The target is a putative pre-16S rRNA nuclease from Mycoplasmatota.

Target sequence: MRKIALDIGTISCGIAISDPYNMFASSLETIYAKPMNFEILKKNLLHILKCFQVDTIIVGYPKKMNGNKSETTFLIEEYYYLLKNNFSQKIVLVDERQSTKQAREIMRQGNLTRKKQKNFKDSLAAQIILERYLQGGDEIELNQ

Starting nanobody, numbered sequentially along the chain: EVQLVESGGGLVQAGGSLRLSCVASGIDISDAFMAWYRQPPGNERDWVATIGRVSINYADSVKGRFTVSRDNAKNTLYLQMNSLEPEDTATYYCWDIRYGIWGQGTLVTVSS

Folding the sequences together gives this model.
């Protein structure tokens, strides 16, 4: 069964999916809303789950580089609980600080315009999150 | 039908205080993750504060001046704004993570 990764931001959510053998990750789509909310996220996830057999949903867990929590961090914690309460799939959190930085560096080296960088950043970050998970990346636990 | 209705905005002198209200209907906001956002004139909406089941968090620009709370019996979210500055001038919105629903907002104007 496939796995999906989410890079949930305040106005967008990047989605990546694995192949059926969990060898490769690829970008699937990016959802937009101002701000992102669970109703829109759930609707899009339910559509994907009708198209693909998925056993795991991986969610990027952002912190500032100094380790402090941000608006997005608090939102991700709530999305985690909403996902666990609404889906039968395994829901896991992984540290995305390196994945977002890596995606930004790849696009900068590719000499993309600022607008093109913005359009690809979230889908590339989600793909990197999923690749790291497939290679044995560590899960984050919320003790609550 | 889910609705959020903000009120309590107005014109206030710098250094003054206002209390905003957000009355929810069609949903129960007890223990829900709720937030306040604001949209300064000509700018995008900015996060102000969140309140969840166990924690309350603020944007750096409002810490120590603003306090969020809720009254479960009235199904109402509050934002107490003290020591107001002209930079706080904005339309204020409450928001629920579950539905992405906004009200019309309530305008706060802080004069110097």
């Amino acid at each position: 069964m496939r796995k999906i990764a989410l890079d949930i931001g305040t106005i967008s959510c990047g989605i990546a999916i694995s192949d059926p053998y969990n060898m490769f990750a690829s970008s699937l789509e990016t959802i937009y809303a101002k701000p992102m909310n669970f109703e829109i996220l759930k609707k899009n996830l339910l559509h994907i789950l009708k198209c693909f057999q998925v056993d795991t949903i991986i969610v990027g867990y952002p912190k500032k580089m100094n380790g402090n929590k941000s608006e997005t961090t608090f939102l991700i914690e709530e999305y985690y609980y909403l996902l666990k309460n609404n889906f039968s799939q395994k829901i896991v959190l992984v540290d995305e600080r390196q994945s977002t930085k890596q995606a930004r560096e790849i696009m900068r080296q590719g000499n993309l315009t600022r607008k093109k960088q913005k359009n690809f950043k979230d889908s590339l970050a989600a793909q990197i999150i999923l690749e790291r998970y497939l290679q044995g990346g560590d899960e984050i636990e919320l003790n609550q | 039908e889910v609705q959020l209705v903000e009120s309590g905005g107005g014109l206030v002198q710098a250094g003054g205080s206002l209390r905003l209200s957000c009355v929810a209907s069609g949903i129960d906001i007890s223990d829900a993750f709720m937030a306040w956002y604001r949209q300064p004139p000509g700018n995008e909406r900015d996060w102000v504060a969140t309140i969840g089941r166990v924690s309350i968090n603020y944007a750096d620009s409002v810490k120590g001046r603003f306090t969020v709370s809720r009254d479960n019996a009235k199904n109402t979210l509050y934002l107490q704004m003290n020591s107001l500055e002209p930079e706080d001038t904005a339309t204020y919105y409450c928001w629920d993570i579950r539905y992405g629903i906004w009200g019309q907002g309530t305008l706060v104007t802080v004069s110097s």

All structures and binding effects described here come from computational prediction, not from measurement.

## Design 1: R98T and G100S

The CDR3 mutations R98T and G100S make the nanobody far less likely to bind, by the model. In the starting design, which is the initial reference, R98 forms a backbone-to-backbone hydrogen bond with target E39, and G100 grazes target N37. The variant cannot be placed reliably. Either mutation might disturb the shape of the loop, and neither is kept.

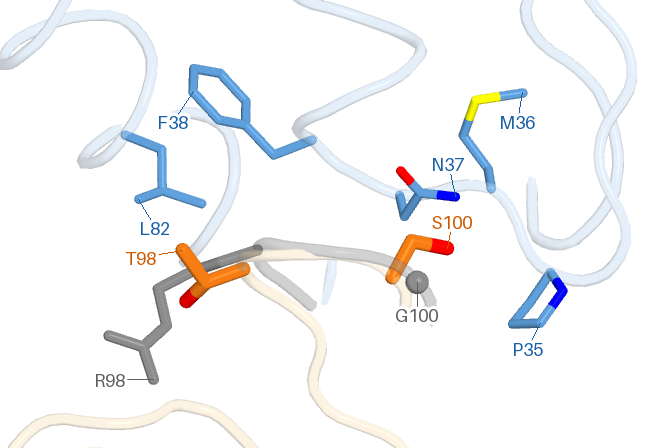
R98T and G100S on the reference pose near target P35, N37, F38 and L82, with old side chains gray, new ones orange and target residues blue. The close-ups each come from a single predicted structure, whose polar contacts are dashed; the text counts only contacts that most of the models share.

## Design 2: F33I and R98Y

Combining F33I in CDR1 with R98Y is predicted to be very harmful. F33 rests against target F74, L75 and E78, a helical surface that isoleucine may cover less well than a flat ring. With R98 also replaced and no dependable complex to inspect, the cause remains open.

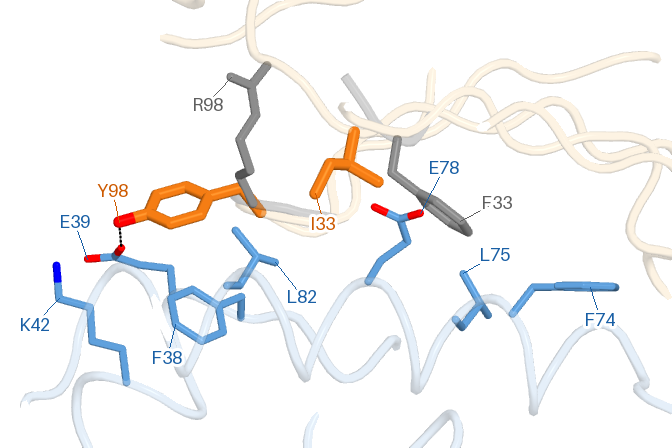
F33I and R98Y with target E39, F74, L75, E78 and L82.

## Design 3: R98P

R98P alone produces a large predicted loss and leaves the binding orientation uncertain. Proline has no amide hydrogen and restricts the backbone, so it may be incompatible with the main-chain pairing between this position and target E39. Losing the arginine side chain could matter too.

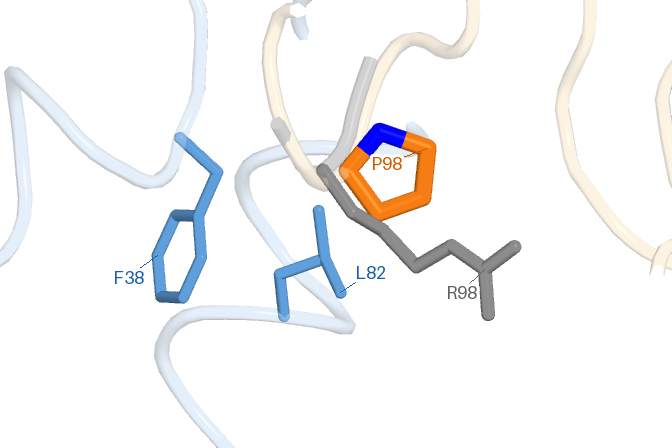
R98P on the reference pose, beside target F38 and L82.

## Design 4: F33D and Y99F

F33D, together with Y99F in CDR3, is strongly disfavored by the calculation, which finds no convincing arrangement. Y99 only brushes target N37 and E39, and its mutation removes just a hydroxyl. F33D is the likelier cause, since it would put a negative charge against the target's hydrophobic L75 and acidic E78.

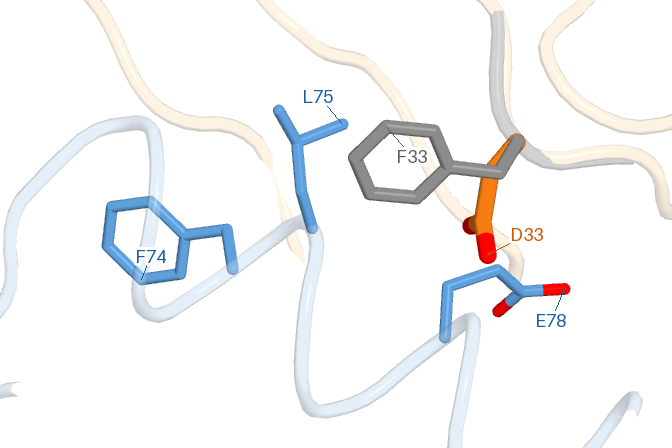
F33D on the reference pose, facing target F74, L75 and E78.

## Design 5: D31N and I97L

With D31N in CDR1 and I97L in CDR3, the nanobody outperforms the reference in silico. L97 preserves the backbone hydrogen bond to target F38 and the contacts with target E78 and Y79, while trading target L82 for L75. N31 lightly touches target E78, where D31 had no stable partner, and removing its charge may ease repulsion.

Binder S55 also gains contact with target F74, whereas binder F33, Y37 and W95 lose contacts with target F74, E71 and L75, respectively. The contributions cannot be separated, and both mutations enter the new reference.

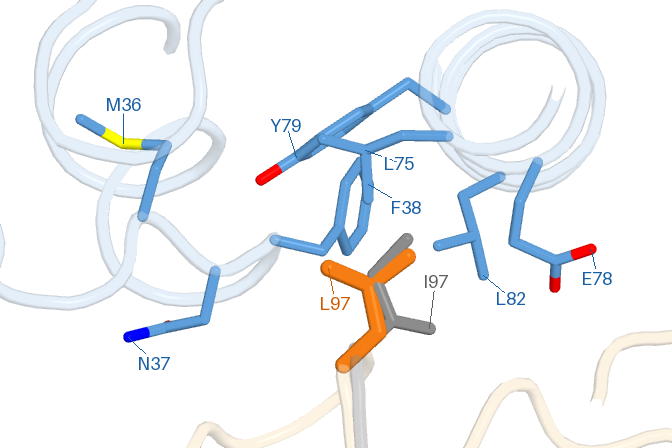
I97L among target F38, L75, E78, Y79 and L82.

## Design 6: R98Y and G100L

R98Y paired with G100L underperforms severely in silico. In the reference, R98 leans on target L82 as well as pairing with the target's E39 backbone, and G100 sits at the edge of target N37. Tyrosine and leucine may fit this stretch of CDR3 poorly, although no trustworthy structure emerges to show how.

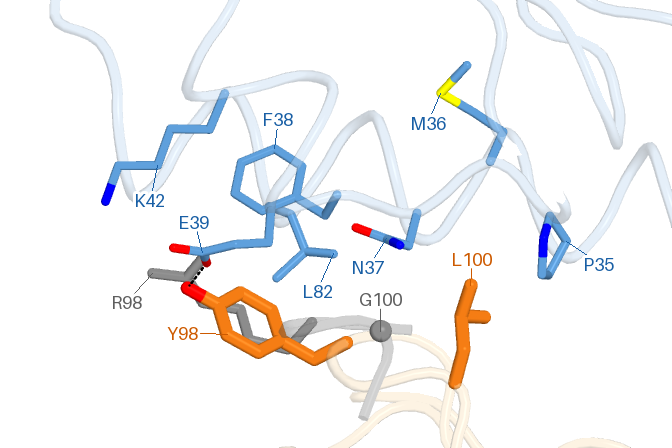
R98Y and G100L near target N37, F38, E39 and L82.

## Design 7: G52S and L97A

G52S in CDR2, made with L97A, is predicted to be harmful. The nanobody adopts a different pose, in which S52 skims target L28 and F52, and A97 skims target E29, I31 and N44. G52 had no persistent contact, but L97 lay against target L75, E78 and Y79 and bonded to the target's F38 backbone. Shortening it probably removes a hydrophobic anchor, though G52S may contribute.

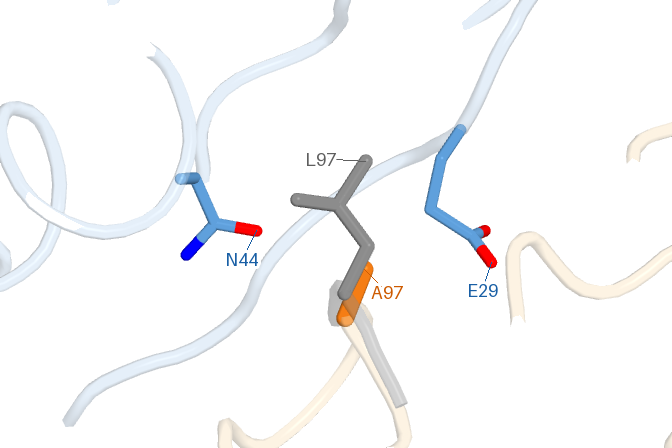
L97A near target E29 and N44, with the earlier binder superposed on the new pose.

## Design 8: F33K, R53E and N57S

F33K with the CDR2 mutations R53E and N57S gives a large predicted loss, and the complex is poorly defined. R53 forms a salt bridge with target E78 and lies against target Y81, so a glutamate would be expected to turn attraction into repulsion. F33K also removes the ring beside target L75, while N57 had only a glancing contact with target F74.

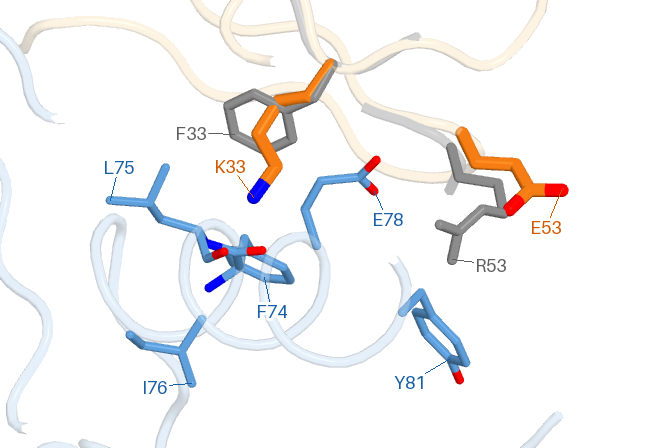
F33K and R53E on the reference pose, near target F74, L75, E78 and Y81.

## Design 9: S55A and G100L

The combination of S55A in CDR2 and G100L is much less likely to bind, by the model, and has no reliable placement. S55 contacts target F74, which alanine might be expected to tolerate. Suspicion falls more on G100L, shared with design 6, which may set a hydrophobic group among the target's polar N37 and E39. It is not tested alone, however.

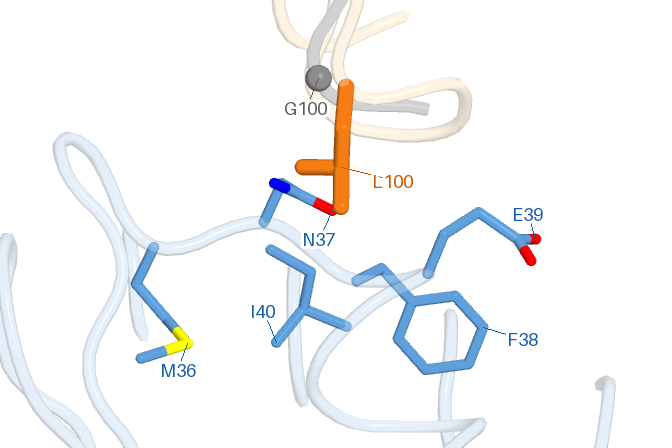
G100L on the reference pose, beside target N37, E39 and I40.

## Design 10: N57S and Y99I

N57S and Y99I together are favored by the calculation. Position 57 exchanges its faint contact with target F74 for a closer one with target E71, a plausible partner for a small polar residue. Y99 had rested on target E39, whereas I99 only grazes target N37 and E39, so the ring appears dispensable. This design becomes the reference, and its use of N57S suggests that the other mutations caused the loss in design 8.

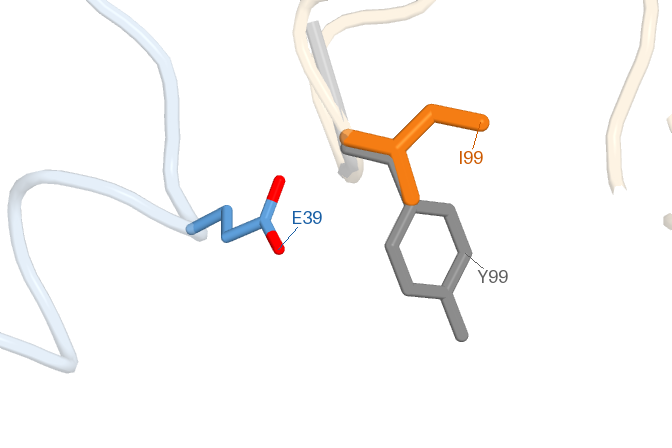
Y99I next to target E39.

## Design 11: R53K and S57Y

Introducing R53K and S57Y in CDR2 is predicted to be highly harmful. Lysine retains the charge but may not reproduce arginine's reach and hydrogen bonding toward target E78, or its flat contact with target Y81. Tyrosine may crowd target E71, where serine fits. The model settles on no clear pose, so either explanation is possible.

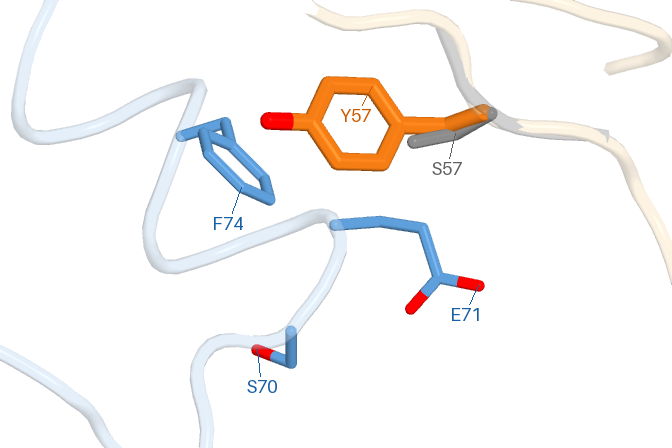
S57Y on the reference pose, near target S70, E71 and F74.

## Design 12: R53A and S57N

R53A with S57N falls far behind the reference in silico and yields no credible complex. S57N alters the residue touching target E71, but only restores an asparagine that earlier references accommodated. R53A is therefore the more probable cause, as alanine can neither pair with target E78 nor reach target Y81.

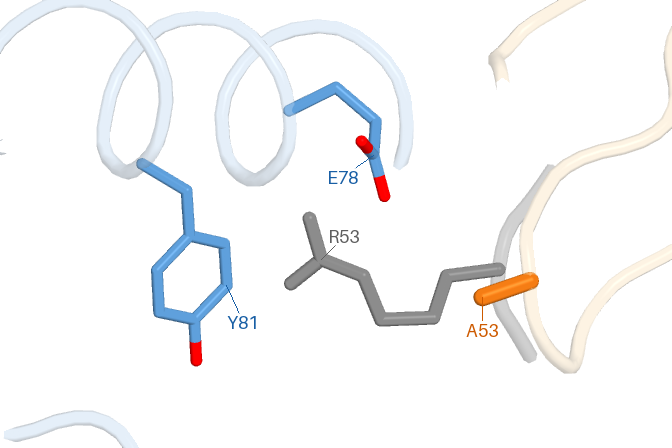
R53A on the reference pose, opposite target E78 and Y81.

## Design 13: S55K, I99V and G100D

S55K, I99V and G100D bring a predicted gain. Where glycine hardly met target N37, D100 hydrogen-bonds to it, makes a backbone hydrogen bond with target E39, and fits against target N37, E39 and I40. Aspartate often accepts bonds from main-chain amides at the start of a helix, which may explain its fit beside an acidic residue.

K55 keeps the contact with target F74 and extends to target E71, from which S57 withdraws. V99 remains as peripheral as I99. The new contacts point to D100 without isolating it, and all three mutations pass into the reference.

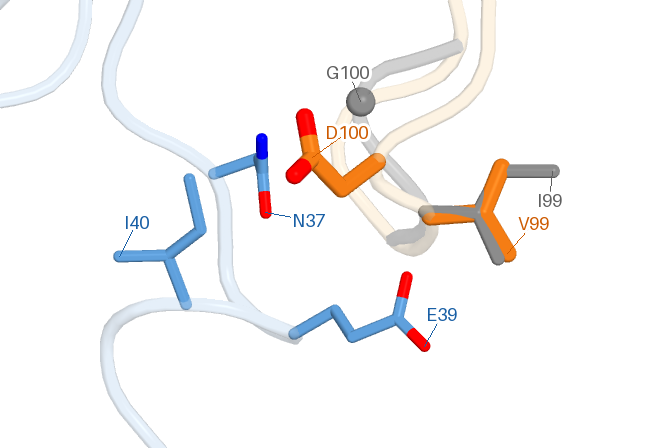
G100D and I99V with target N37, E39 and I40.

## Design 14: K55S, S57N and D100G

The reversions K55S, S57N and D100G are heavily disfavored by the calculation. G100 retains only a slight touch on target N37, S55 holds target F74 but not E71, and binder E44 loses a salt bridge with target K34. Binder N57 and W47 now contact target E71, and R98 regains its backbone bond with target E39, but these do not compensate. Loss of the D100 hydrogen bonds is a plausible contributor.

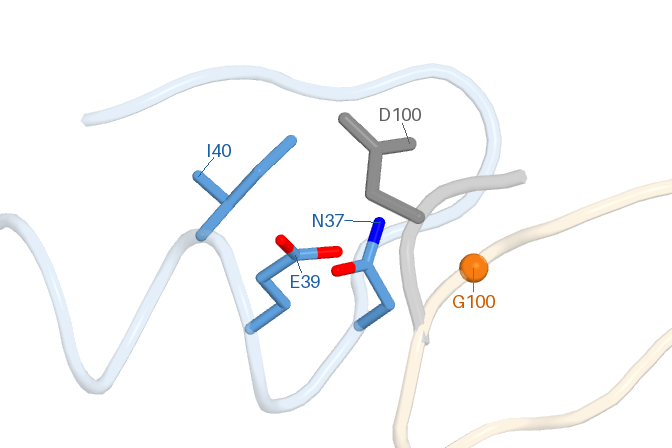
D100G beside target N37, E39 and I40.

## Design 15: F33H, V99H and D100N

F33H, V99H and D100N leave the nanobody far less likely to bind, by the model, with its position unresolved. Histidine offers target L75 a smaller, more polar ring than F33, and asparagine replaces one of the D100 oxygens with a donor, potentially upsetting the bonds to target N37 and E39. V99 had little contact to lose, though histidine could affect the loop.

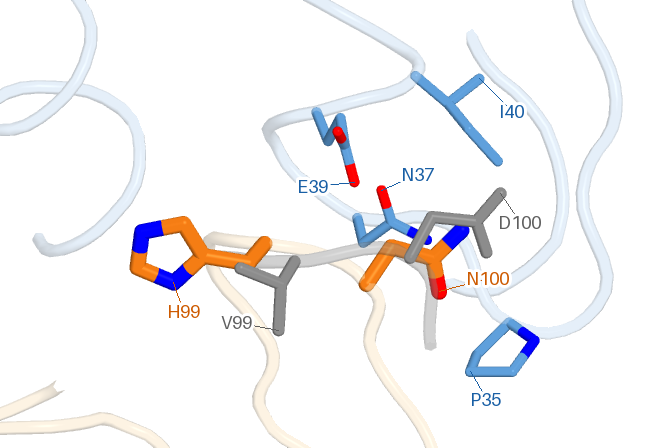
D100N and V99H on the reference pose, near target P35, N37, E39 and I40.

## Design 16: R53F, S57V and D100G

A large predicted loss follows from R53F, S57V and D100G. The mutations remove the groups that form the salt bridge to target E78 and the hydrogen bond to target N37, along with a hydroxyl near target E71. No well-defined complex results, consistent with a need for polar partners at these sites.

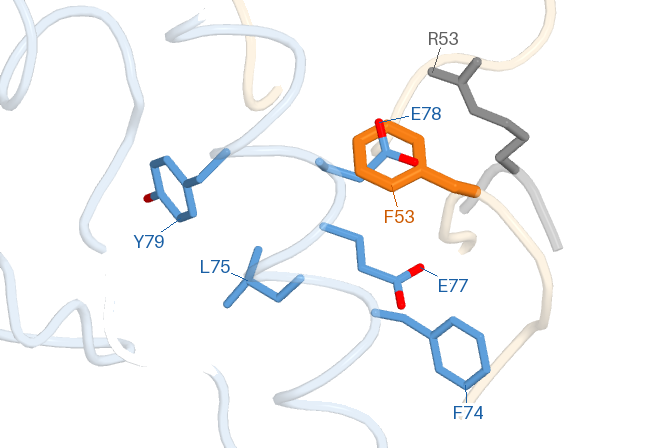
R53F on the reference pose, near target F74, E77 and E78.

## Design 17: F33Y

The single mutation F33Y is predicted to be helpful and is adopted into the reference. Y33 lies against target L75 and E78 just as F33 did, while S57 gains a hydrogen bond to target E71 and K55 loses contact with that residue. The added hydroxyl has no identified bonding partner, so the benefit may arise from a small adjustment of the neighboring CDR2.

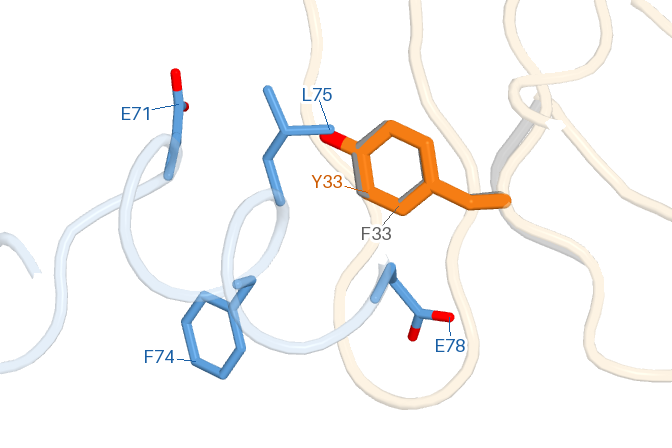
F33Y with target E71, F74, L75 and E78.

## Design 18: K55V and W95V

K55V, combined with W95V at the base of CDR3, underperforms greatly in silico. K55 lies along target F74, and W95 covers target P35. Aromatic rings stack well on proline, and valine would probably leave a gap there. The variant cannot be positioned with any certainty, and a share for K55V is not excluded.

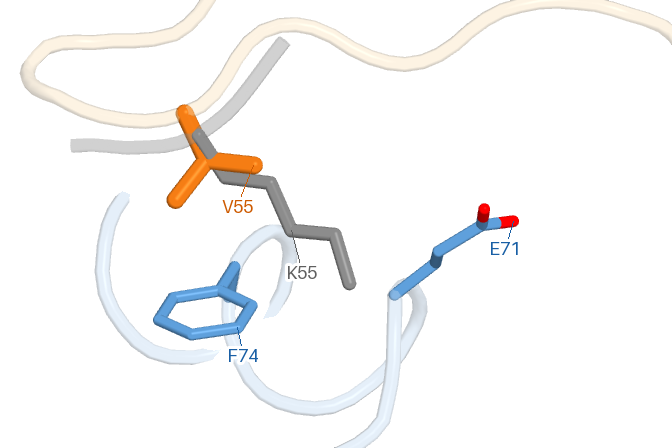
K55V on the reference pose, near target E71 and F74.

## The final design and the target's preferences

Design 17 is the best overall. It carries D31N, F33Y, S55K, N57S, I97L, Y99V and G100D, has a confidently predicted interface, and is far more likely to bind than the starting nanobody, by the model.

Final sequence: EVQLVESGGGLVQAGGSLRLSCVASGIDISNAYMAWYRQPPGNERDWVATIGRVKISYADSVKGRFTVSRDNAKNTLYLQMNSLEPEDTATYYCWDLRVDIWGQGTLVTVSS

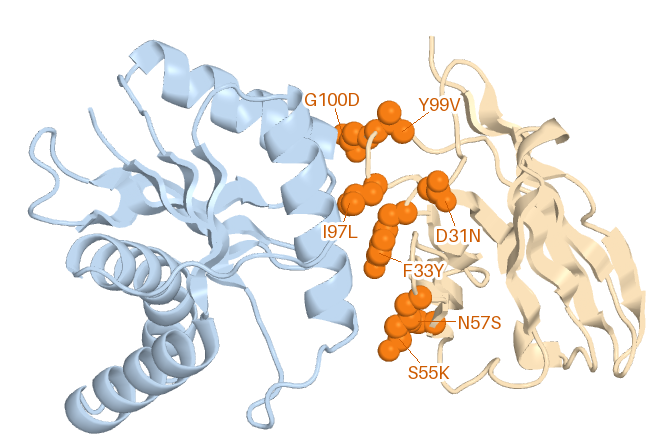
The final complex, with the target pale blue, the binder pale orange and the mutated side chains as orange spheres.

The predictions favor a hydrophobic center on the target's helical face. Leucine at binder position 97 contacts target L75, Y79 and L82 while pairing with the target's F38 backbone, and an aromatic residue at 33, preferably tyrosine, covers target L75 and E78. Binder R98 adds contact with target L82, V54 and K55 meet target F74, and Y37, W95 and W102 surround target P35.

Around this center, the calculations favor specific polar partners: arginine at binder position 53 for target E78, serine at 57 for target E71, and aspartate at 100 for target N37 and E39, with framework E44 pairing with target K34. Position 99 is peripheral and accepts isoleucine or valine.

The predictions argue against replacing R53 or R98, shrinking L97 or W95, placing a charged or aliphatic residue at 33, or introducing tyrosine at 57 or leucine at 100. Only R98P is shown to be unfavorable on its own, and the other cautions are inferred from mutations made in combination.